User: The target is a CENP-V/GFA domain-containing protein from Nocardiaceae. Its site combines strands, loops and a short helix, with both aromatic and charged side chains.

Target sequence: MSQTLNGGCLCGSIRFSATGDPDFPHLCSCAHCQRLSGAPVMSWVSFPMDGFQWTGPGGEPTWFETFPQICRGFCPLCGSTVASKGDEAGLVGVTMMALDDHNGLVPVRQSFVHNAVPWLIPLG

Starting nanobody: QVQLQESGGGLEQPGGSLRLSCATSGVIIGIASIGWYRQAPGKQRELVATFLSNGRIEYADFVEGRFTISRDNAKNTVYLQMNGLRPEDTAVYYCHALKESYVTGRGYDYWGQGTQVTVSS

The two are predicted to dock like this:
């Protein structure tokens, strides 16, 4: 019933295993996502924490607090942003492109759409 | 959860002024927009003015420079200064916030109770 998806950073130091249904694939154009990635949007999907584990040789990512209680996780070796946590109890977010297999995950909403750049058509 | 409480409505004559206040409380992290909507009897709720998360302000065309939105972050309060009031401005004015989750990307709409503005003919 539940599937397991795996993913991680560019260099392989930070890896994860996520068991449970992917929740609410989405794009985000907030200023934090833009600065963290250098891209106009980032793509995200959430998983239940109960089925989520860090599995790589680097353990957990380094967590940076962008707001009180809101953290973005990145690999300290290669710089990849891989995760977010804090404003939805029981859920952890991962960047969709960190997943080894992201087929079938289609963003359903773009958050902070009013912060989107004018030269890229926002979702929805 | 975000809580919004409006005040400052009332009865005014055409050409008059009112200042609406919206006190905000609760968790304000992730607010993508906060501002004012209005609803006249039998009509749909419509945007009046709002702050966007990027610092820009958006006004509806019917405002025509008569209303000014402002905020006092120390007091967690958003204001709507309404000048040049017209009978067609008669409506219930609602404070509204859109909160967006950084983890899930879901949006959550929060509304105040509304404050009545009545402009006599």
């Amino acid at each position: 019933m539940s599937q397991t998806l795996n993913g991680g950073c560019l260099c392989g130091s930070i890896r994860f295993s996520a068991t449970g249904d992917p929740d609410f694939p989405h794009l985000c154009s907030c200023a934090h996502c833009q600065r963290l990635s250098g891209a106009p949007v980032m793509s995200w999907v959430s998983f239940p924490m109960d089925g989520f584990q860090w599995t790589g040789p680097g353990g957990e990512p380094t967590w940076f607090e962008t707001f009180p209680q809101i953290c973005r996780g990145f690999c300290p070796l290669c710089g990849s942003t891989v995760a977010s946590k804090g404003d939805e109890a029981g859920l952890v977010g991962v960047t969709m492109m960190a997943l080894d297999d992201h087929n079938g995950l289609v963003p359903v909403r773009q958050s902070f759409v009013h912060n989107a750049v004018p030269w890229l058509i926002p979702l929805g | 959860q975000v809580q919004l409480q409006e005040s400052g409505g009332g009865l005014e004559q055409p050409g008059g002024s009112l200042r609406l206040s919206c006190a905000t409380s609760g968790v304000i992290i992730g607010i993508a927009s906060i501002g004012w909507y209005r609803q006249a009897p039998g009509k749909q709720r419509e945007l009046v003015a709002t702050f966007l998360s990027n610092g820009r302000i958006e006004y509806a065309d019917f405002v025509e420079g008569r209303f000014t939105i402002s905020r006092d972050n120390a007091k967690n309060t958003v204001y709507l200064q309404m000048n040049g009031l017209r009978p067609e401005d008669t409506a219930v004015y609602y404070c509204h916030a859109l909160k967006e989750s950084y983890v899930t990307g879901r949006g959550y709409d929060y509304w105040g109770q509304g404050t009545q503005v009545t402009v006599s003919s």

How should I read the trials?

Model: Every structure and outcome here is a prediction, with no measured affinity behind it. Each trial modifies the best design so far and is compared with it. Numbering runs sequentially along each chain, not by an antibody scheme.

User: The first trial makes Ser53→Glu and Asn54→Glu in the binder's CDR2. Ser53 grazes target Phe112, and Asn54 hydrogen-bonds to the backbone of target His114. What happens?

Model: The pair is predicted to be harmless but no better, so it is not kept. Glu53 rests against Phe112, while Glu54 loses the hydrogen bond. The gain and loss may cancel.

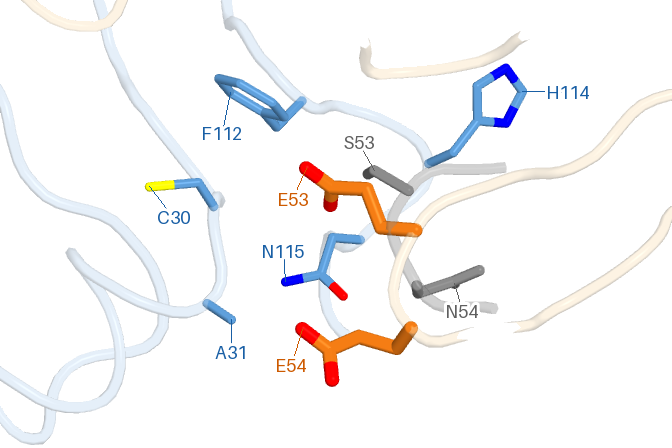
Ser53→Glu and Asn54→Glu near target Phe112, His114 and Asn115, with old side chains gray, new ones orange and target residues blue. Here and below, any dashes link polar atoms that lie close in one sampled model; the description keeps to bonds found in a majority of the models.

User: What about Ile29→Thr and Glu100→Tyr? In CDR1, Ile29 touches target Phe67 and Ile70. In CDR3, Glu100 forms a salt bridge with target Arg109 and a hydrogen bond to the Phe112 backbone.

Model: Predicted binding is about unchanged, and the starting design stays. Thr29 retains only Phe67. Tyr100 loses both polar links but still lies against target Ser111 and Phe112, so aromatic packing may compensate.

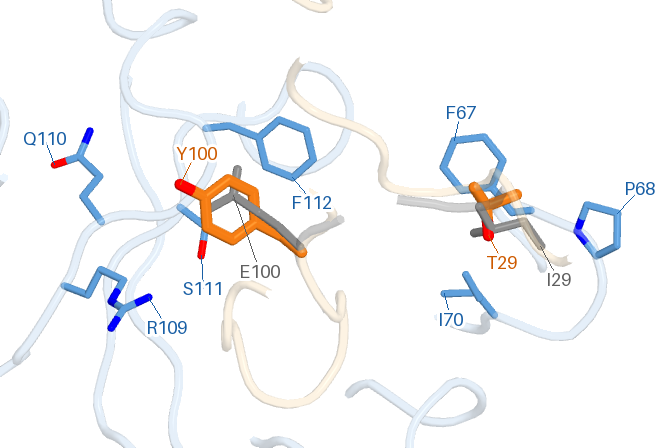
Glu100→Tyr and Ile29→Thr with target Phe67, Arg109 and Phe112.

User: And Gly30→Glu with Ser33→Val in CDR1? Gly30 brushes target Phe112, while Ser33 has no stable partner.

Model: The calculation is indifferent, and neither is kept. Glu30 finds no lasting contact and Val33 only skims target His114, suggesting that both positions are peripheral.

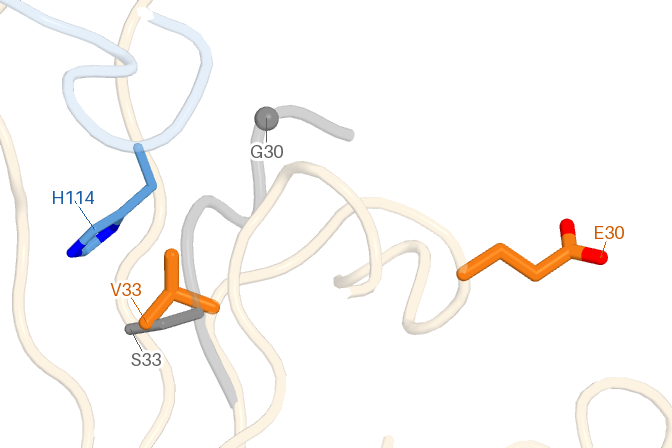
Gly30→Glu and Ser33→Val with target His114, the old binder overlaid on the new pose.

User: How do Glu58→Lys and Tyr102→Phe fare? Glu58 in CDR2 just reaches target His114. Tyr102 in CDR3 sits among target Cys30, Phe67, Ile70 and Phe112, its backbone bonded to Asp87.

Model: They are predicted to boost binding, making this the best design so far. Phe102 keeps those contacts and adds target His32, while Lys58 has no steady partner. Binder Ile28 and Ile31 now meet target Phe67. The largely nonpolar pocket may prefer a ring without a hydroxyl, which is costly to bury, though this trial cannot separate the swaps.

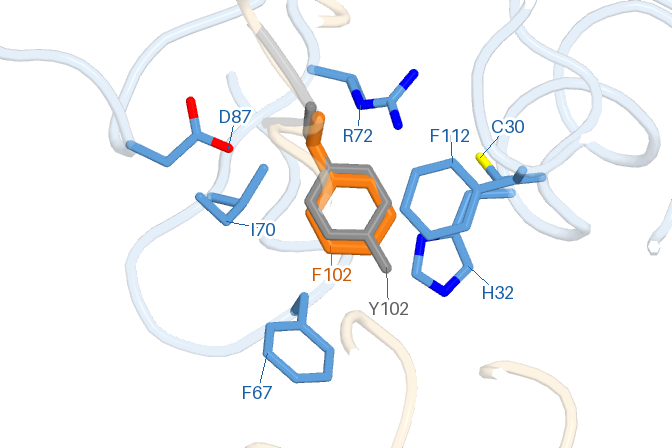
Tyr102→Phe among target Cys30, His32, Phe67, Ile70 and Phe112.

User: What of Ile29→Thr with Ser101→Asn? Ile29 now only grazes target Phe67. Ser101 in CDR3 hydrogen-bonds to target Asp87 and touches Glu88.

Model: This pair is disfavored by the calculation. Asn101 bonds to Glu88 and the Asp87 backbone, and Thr29 meets Phe67, but binder Ile28 and Ile31 leave that ring. The larger residue at 101 may shift the surrounding fit.

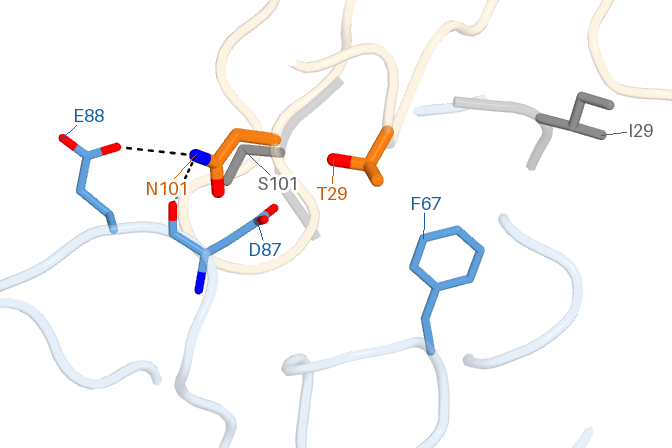
Ser101→Asn and Ile29→Thr with target Phe67, Asp87 and Glu88.

User: Next come Leu98→Asn and Phe102→Tyr in CDR3. Leu98 lightly touches target Arg109, and Phe102 occupies the pocket.

Model: Together they are predicted to diminish binding greatly. Asn98 has no stable target contact, and Tyr102 loses target His32. These small changes hardly explain so large a drop, though Leu98 might support the loop's shape.

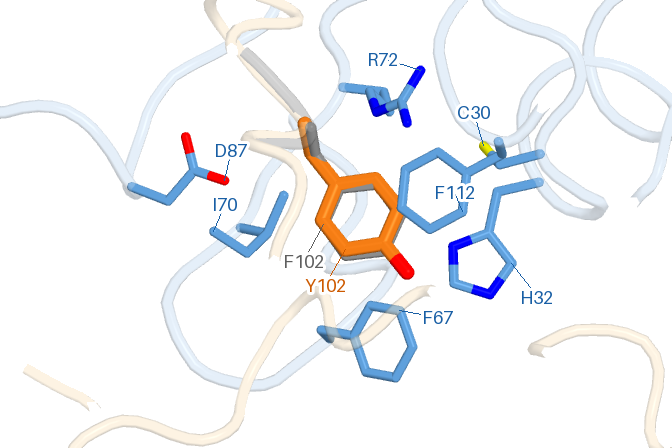
Phe102→Tyr beside target His32, Phe67 and Phe112.

User: What about Ile28→Phe and Thr104→Lys? Ile28 in CDR1 leans on target Phe67. Thr104 in CDR3 hydrogen-bonds to target Glu88 and, through its backbone, His26.

Model: The calculation strongly disfavors them. No reliable binding arrangement emerges, so new contacts are unknown. Either larger side chain might crowd the interface, even though lysine's charge would complement Glu88.

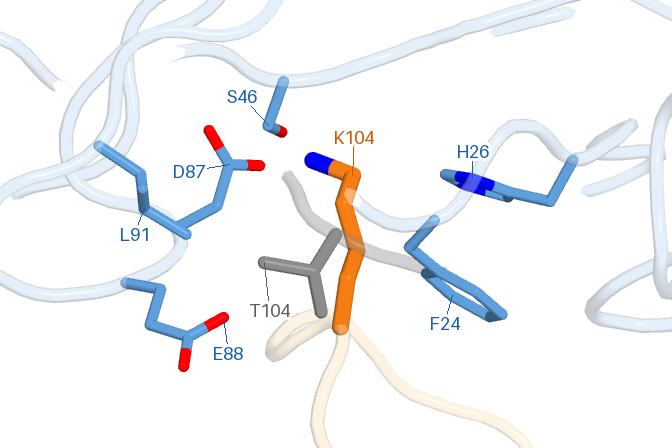
Thr104→Lys with target His26, Asp87 and Glu88.

User: And Val103→Glu with Gly105→Ser? Val103 nestles against target Ser84, Lys85 and Asp87, its backbone bonded to Ser46 and Asp87. Gly105's backbone bonds to target His26 and Arg109.

Model: These are predicted to be very harmful, and the binder cannot be placed with confidence. Glutamate may be repelled by Asp87, while serine may not fit a turn suited to glycine.

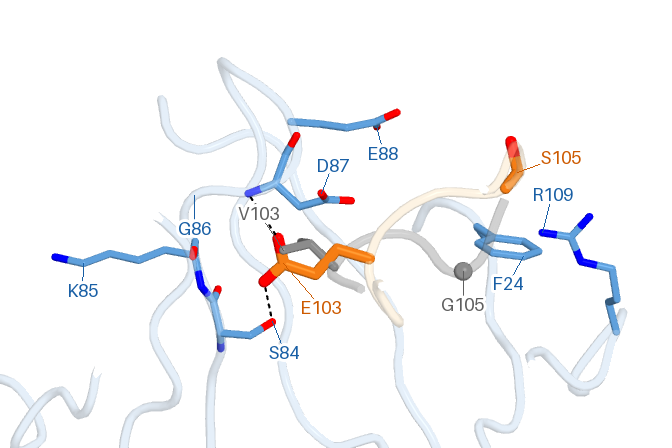
Val103→Glu and Gly105→Ser with target Lys85, Asp87 and Arg109.

User: How about Asn54→Gly with Phe102→Tyr? Asn54 now hydrogen-bonds to target Asn115, and Phe102's partners include target Phe67.

Model: Binding is predicted to diminish. Gly54 gives up the bond, and Tyr102 loses Phe67 while staying in the pocket. Either loss could matter.

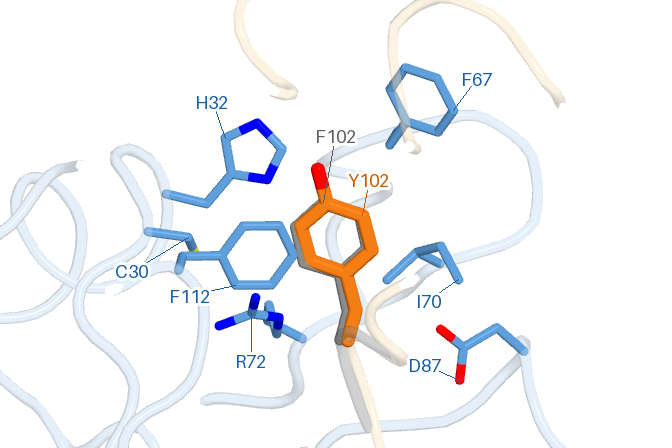
Phe102→Tyr near target Phe67, Ile70 and Phe112.

User: Suppose Phe102→Tyr comes with Gly105→Glu, changing both the pocket residue and the glycine bonded to target His26 and Arg109?

Model: That combination is heavily disfavored by the calculation, with no dependable pose. Other Tyr102 designs still dock, so suspicion falls on Glu105, whose side chain may obstruct the backbone's close approach.

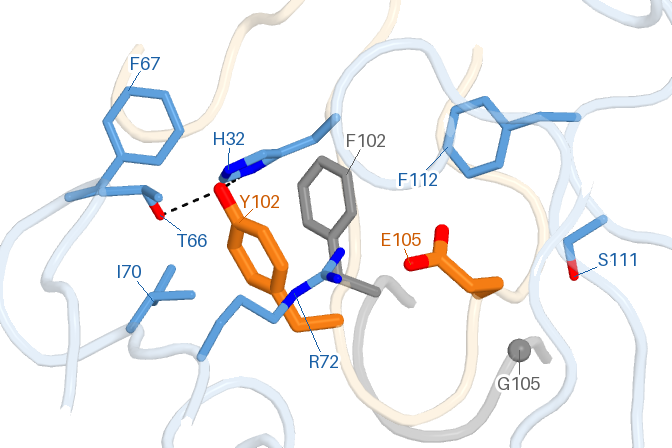
Phe102→Tyr and Gly105→Glu with target Phe67, Arg72 and Phe112.

User: And Ser53→Glu with Phe102→Tyr? Ser53 skims target Phe112, which also lines the pocket around binder Phe102.

Model: The pair is predicted to be harmful. Glu53 only brushes target Phe112 and Asn115, and Tyr102 loses target Phe67. Since Glu53 is tolerated in the first trial, the hydroxyl seems the likelier cause.

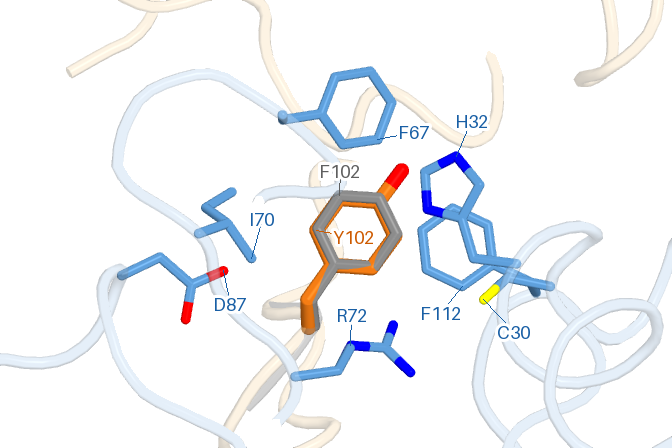
Phe102→Tyr amid target His32, Phe67 and Ile70.

User: What do Ile29→Phe and Asn54→Val do? Ile29 has slight contact with target Phe67, and Asn54 bonds to target Asn115.

Model: They are disfavored by the calculation. Phe29 finds no steady partner, and Val54 merely grazes Asn115. The design seems to surrender a hydrogen bond without gaining any packing.

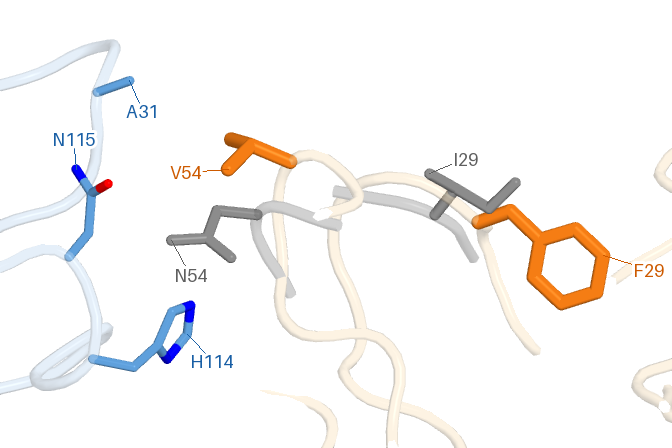
Asn54→Val and Ile29→Phe with target Ala31, His114 and Asn115.

User: Next are Ile28→Arg and Arg106→Asn. Ile28 touches target Phe67, while Arg106 in CDR3 forms a salt bridge with target Asp23 and lies against Phe24.

Model: Predicted binding diminishes sharply, leaving no trustworthy pose. Short, neutral asparagine cannot reproduce the salt bridge, and arginine may suit position 28 poorly. Either could be responsible.

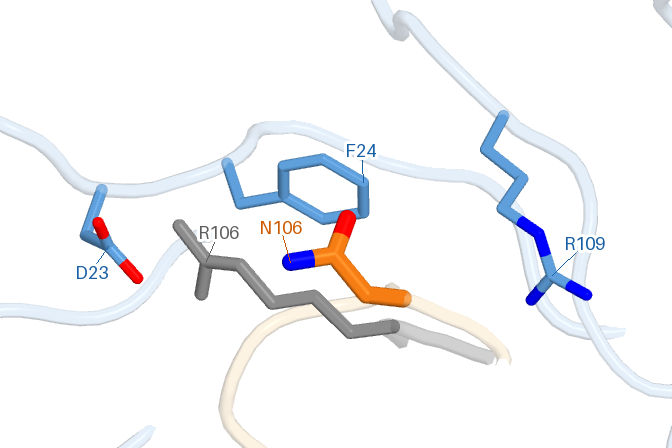
Arg106→Asn near target Asp23, Phe24 and Arg109, the variant overlaid on the earlier design's pose.

User: What about Leu52→Phe and Ser53→Asp in CDR2? Leu52 rests on target His114, and Ser53 just reaches target Phe112.

Model: This pair is favored by the calculation and joins Lys58 and Phe102 in the best design so far. Phe52 keeps the His114 contact, while Asp53 presses against Phe112 and hydrogen-bonds to His114. Binder Ile28 and Ile31 lose target Phe67. An aromatic ring and a hydrogen-bond acceptor plausibly complement histidine, although neither swap is tested alone.

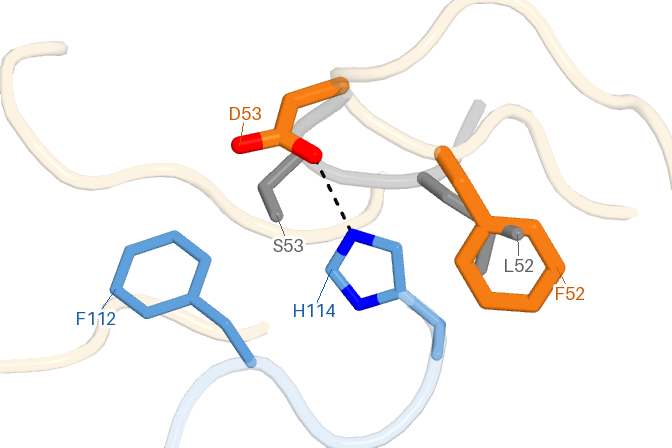
Ser53→Asp and Leu52→Phe beside target Phe112 and His114.

User: And Phe52→Leu with Phe102→Tyr? Phe52 contacts target His114, while Phe102 now touches target Phe67, Ile70 and Phe112.

Model: These reversions are predicted to be very harmful. Both residues keep those partners, and Tyr102 adds target Cys30, but binder Asp53 loses its bond to His114. Phe52 may help position that bond, and the hydroxyl may carry its own cost.

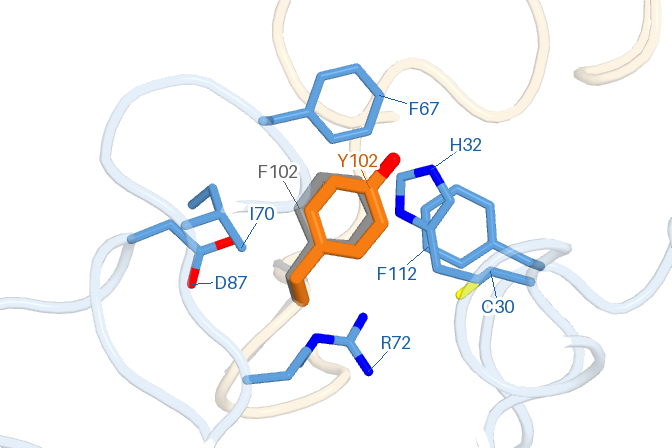
Phe102→Tyr with target Cys30, Phe67, Ile70 and Phe112.

User: How do Leu98→Met and Ser101→Gly fare? Leu98 grazes target Arg109, and Ser101 hydrogen-bonds to target Asp87 and Glu88.

Model: They are strongly disfavored by the calculation, which finds no convincing pose. Glycine removes serine's hydroxyl and may loosen the loop, though Met98 could also disturb it.

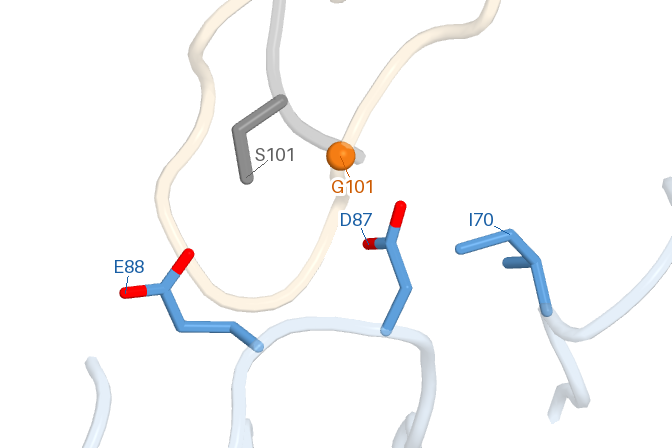
Ser101→Gly with target Ile70, Asp87 and Glu88.

User: Which design is best overall?

Model: The one carrying Leu52→Phe, Ser53→Asp, Glu58→Lys and Tyr102→Phe. The calculation favors it greatly over the start, with moderate confidence in its interface.

Final sequence: QVQLQESGGGLEQPGGSLRLSCATSGVIIGIASIGWYRQAPGKQRELVATFFDNGRIKYADFVEGRFTISRDNAKNTVYLQMNGLRPEDTAVYYCHALKESFVTGRGYDYWGQGTQVTVSS

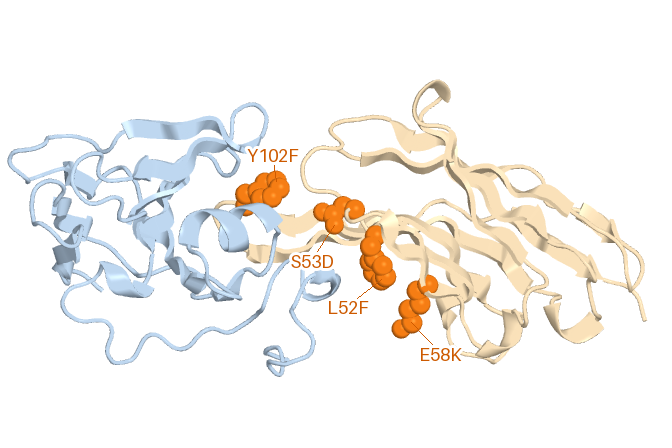
The whole final complex, with the target pale blue, the binder pale orange and side chains that differ from the start as orange spheres.

User: So what does this target want from a binder?

Model: The predictions favor an interface carried by CDR3. Binder Phe102 sits among target Phe67, Ile70 and Phe112. Small hydroxyl-bearing Ser101 and Thr104 flank it beside target Glu88, while compact Val103 and Gly105 make backbone hydrogen bonds. Binder Arg106 supplies a positive charge for target Asp23.

In CDR2, they favor an aromatic residue at 52 and a short acidic one at 53 around target His114, plus a polar side chain at 54 for target Asn115. Binder positions 30, 33 and 100 appear more tolerant.

They argue against tyrosine at 102, larger or charged residues at 103 to 105, and replacing Leu98, Ser101 or Arg106. Because the swaps come in pairs, each single-position preference remains an inference.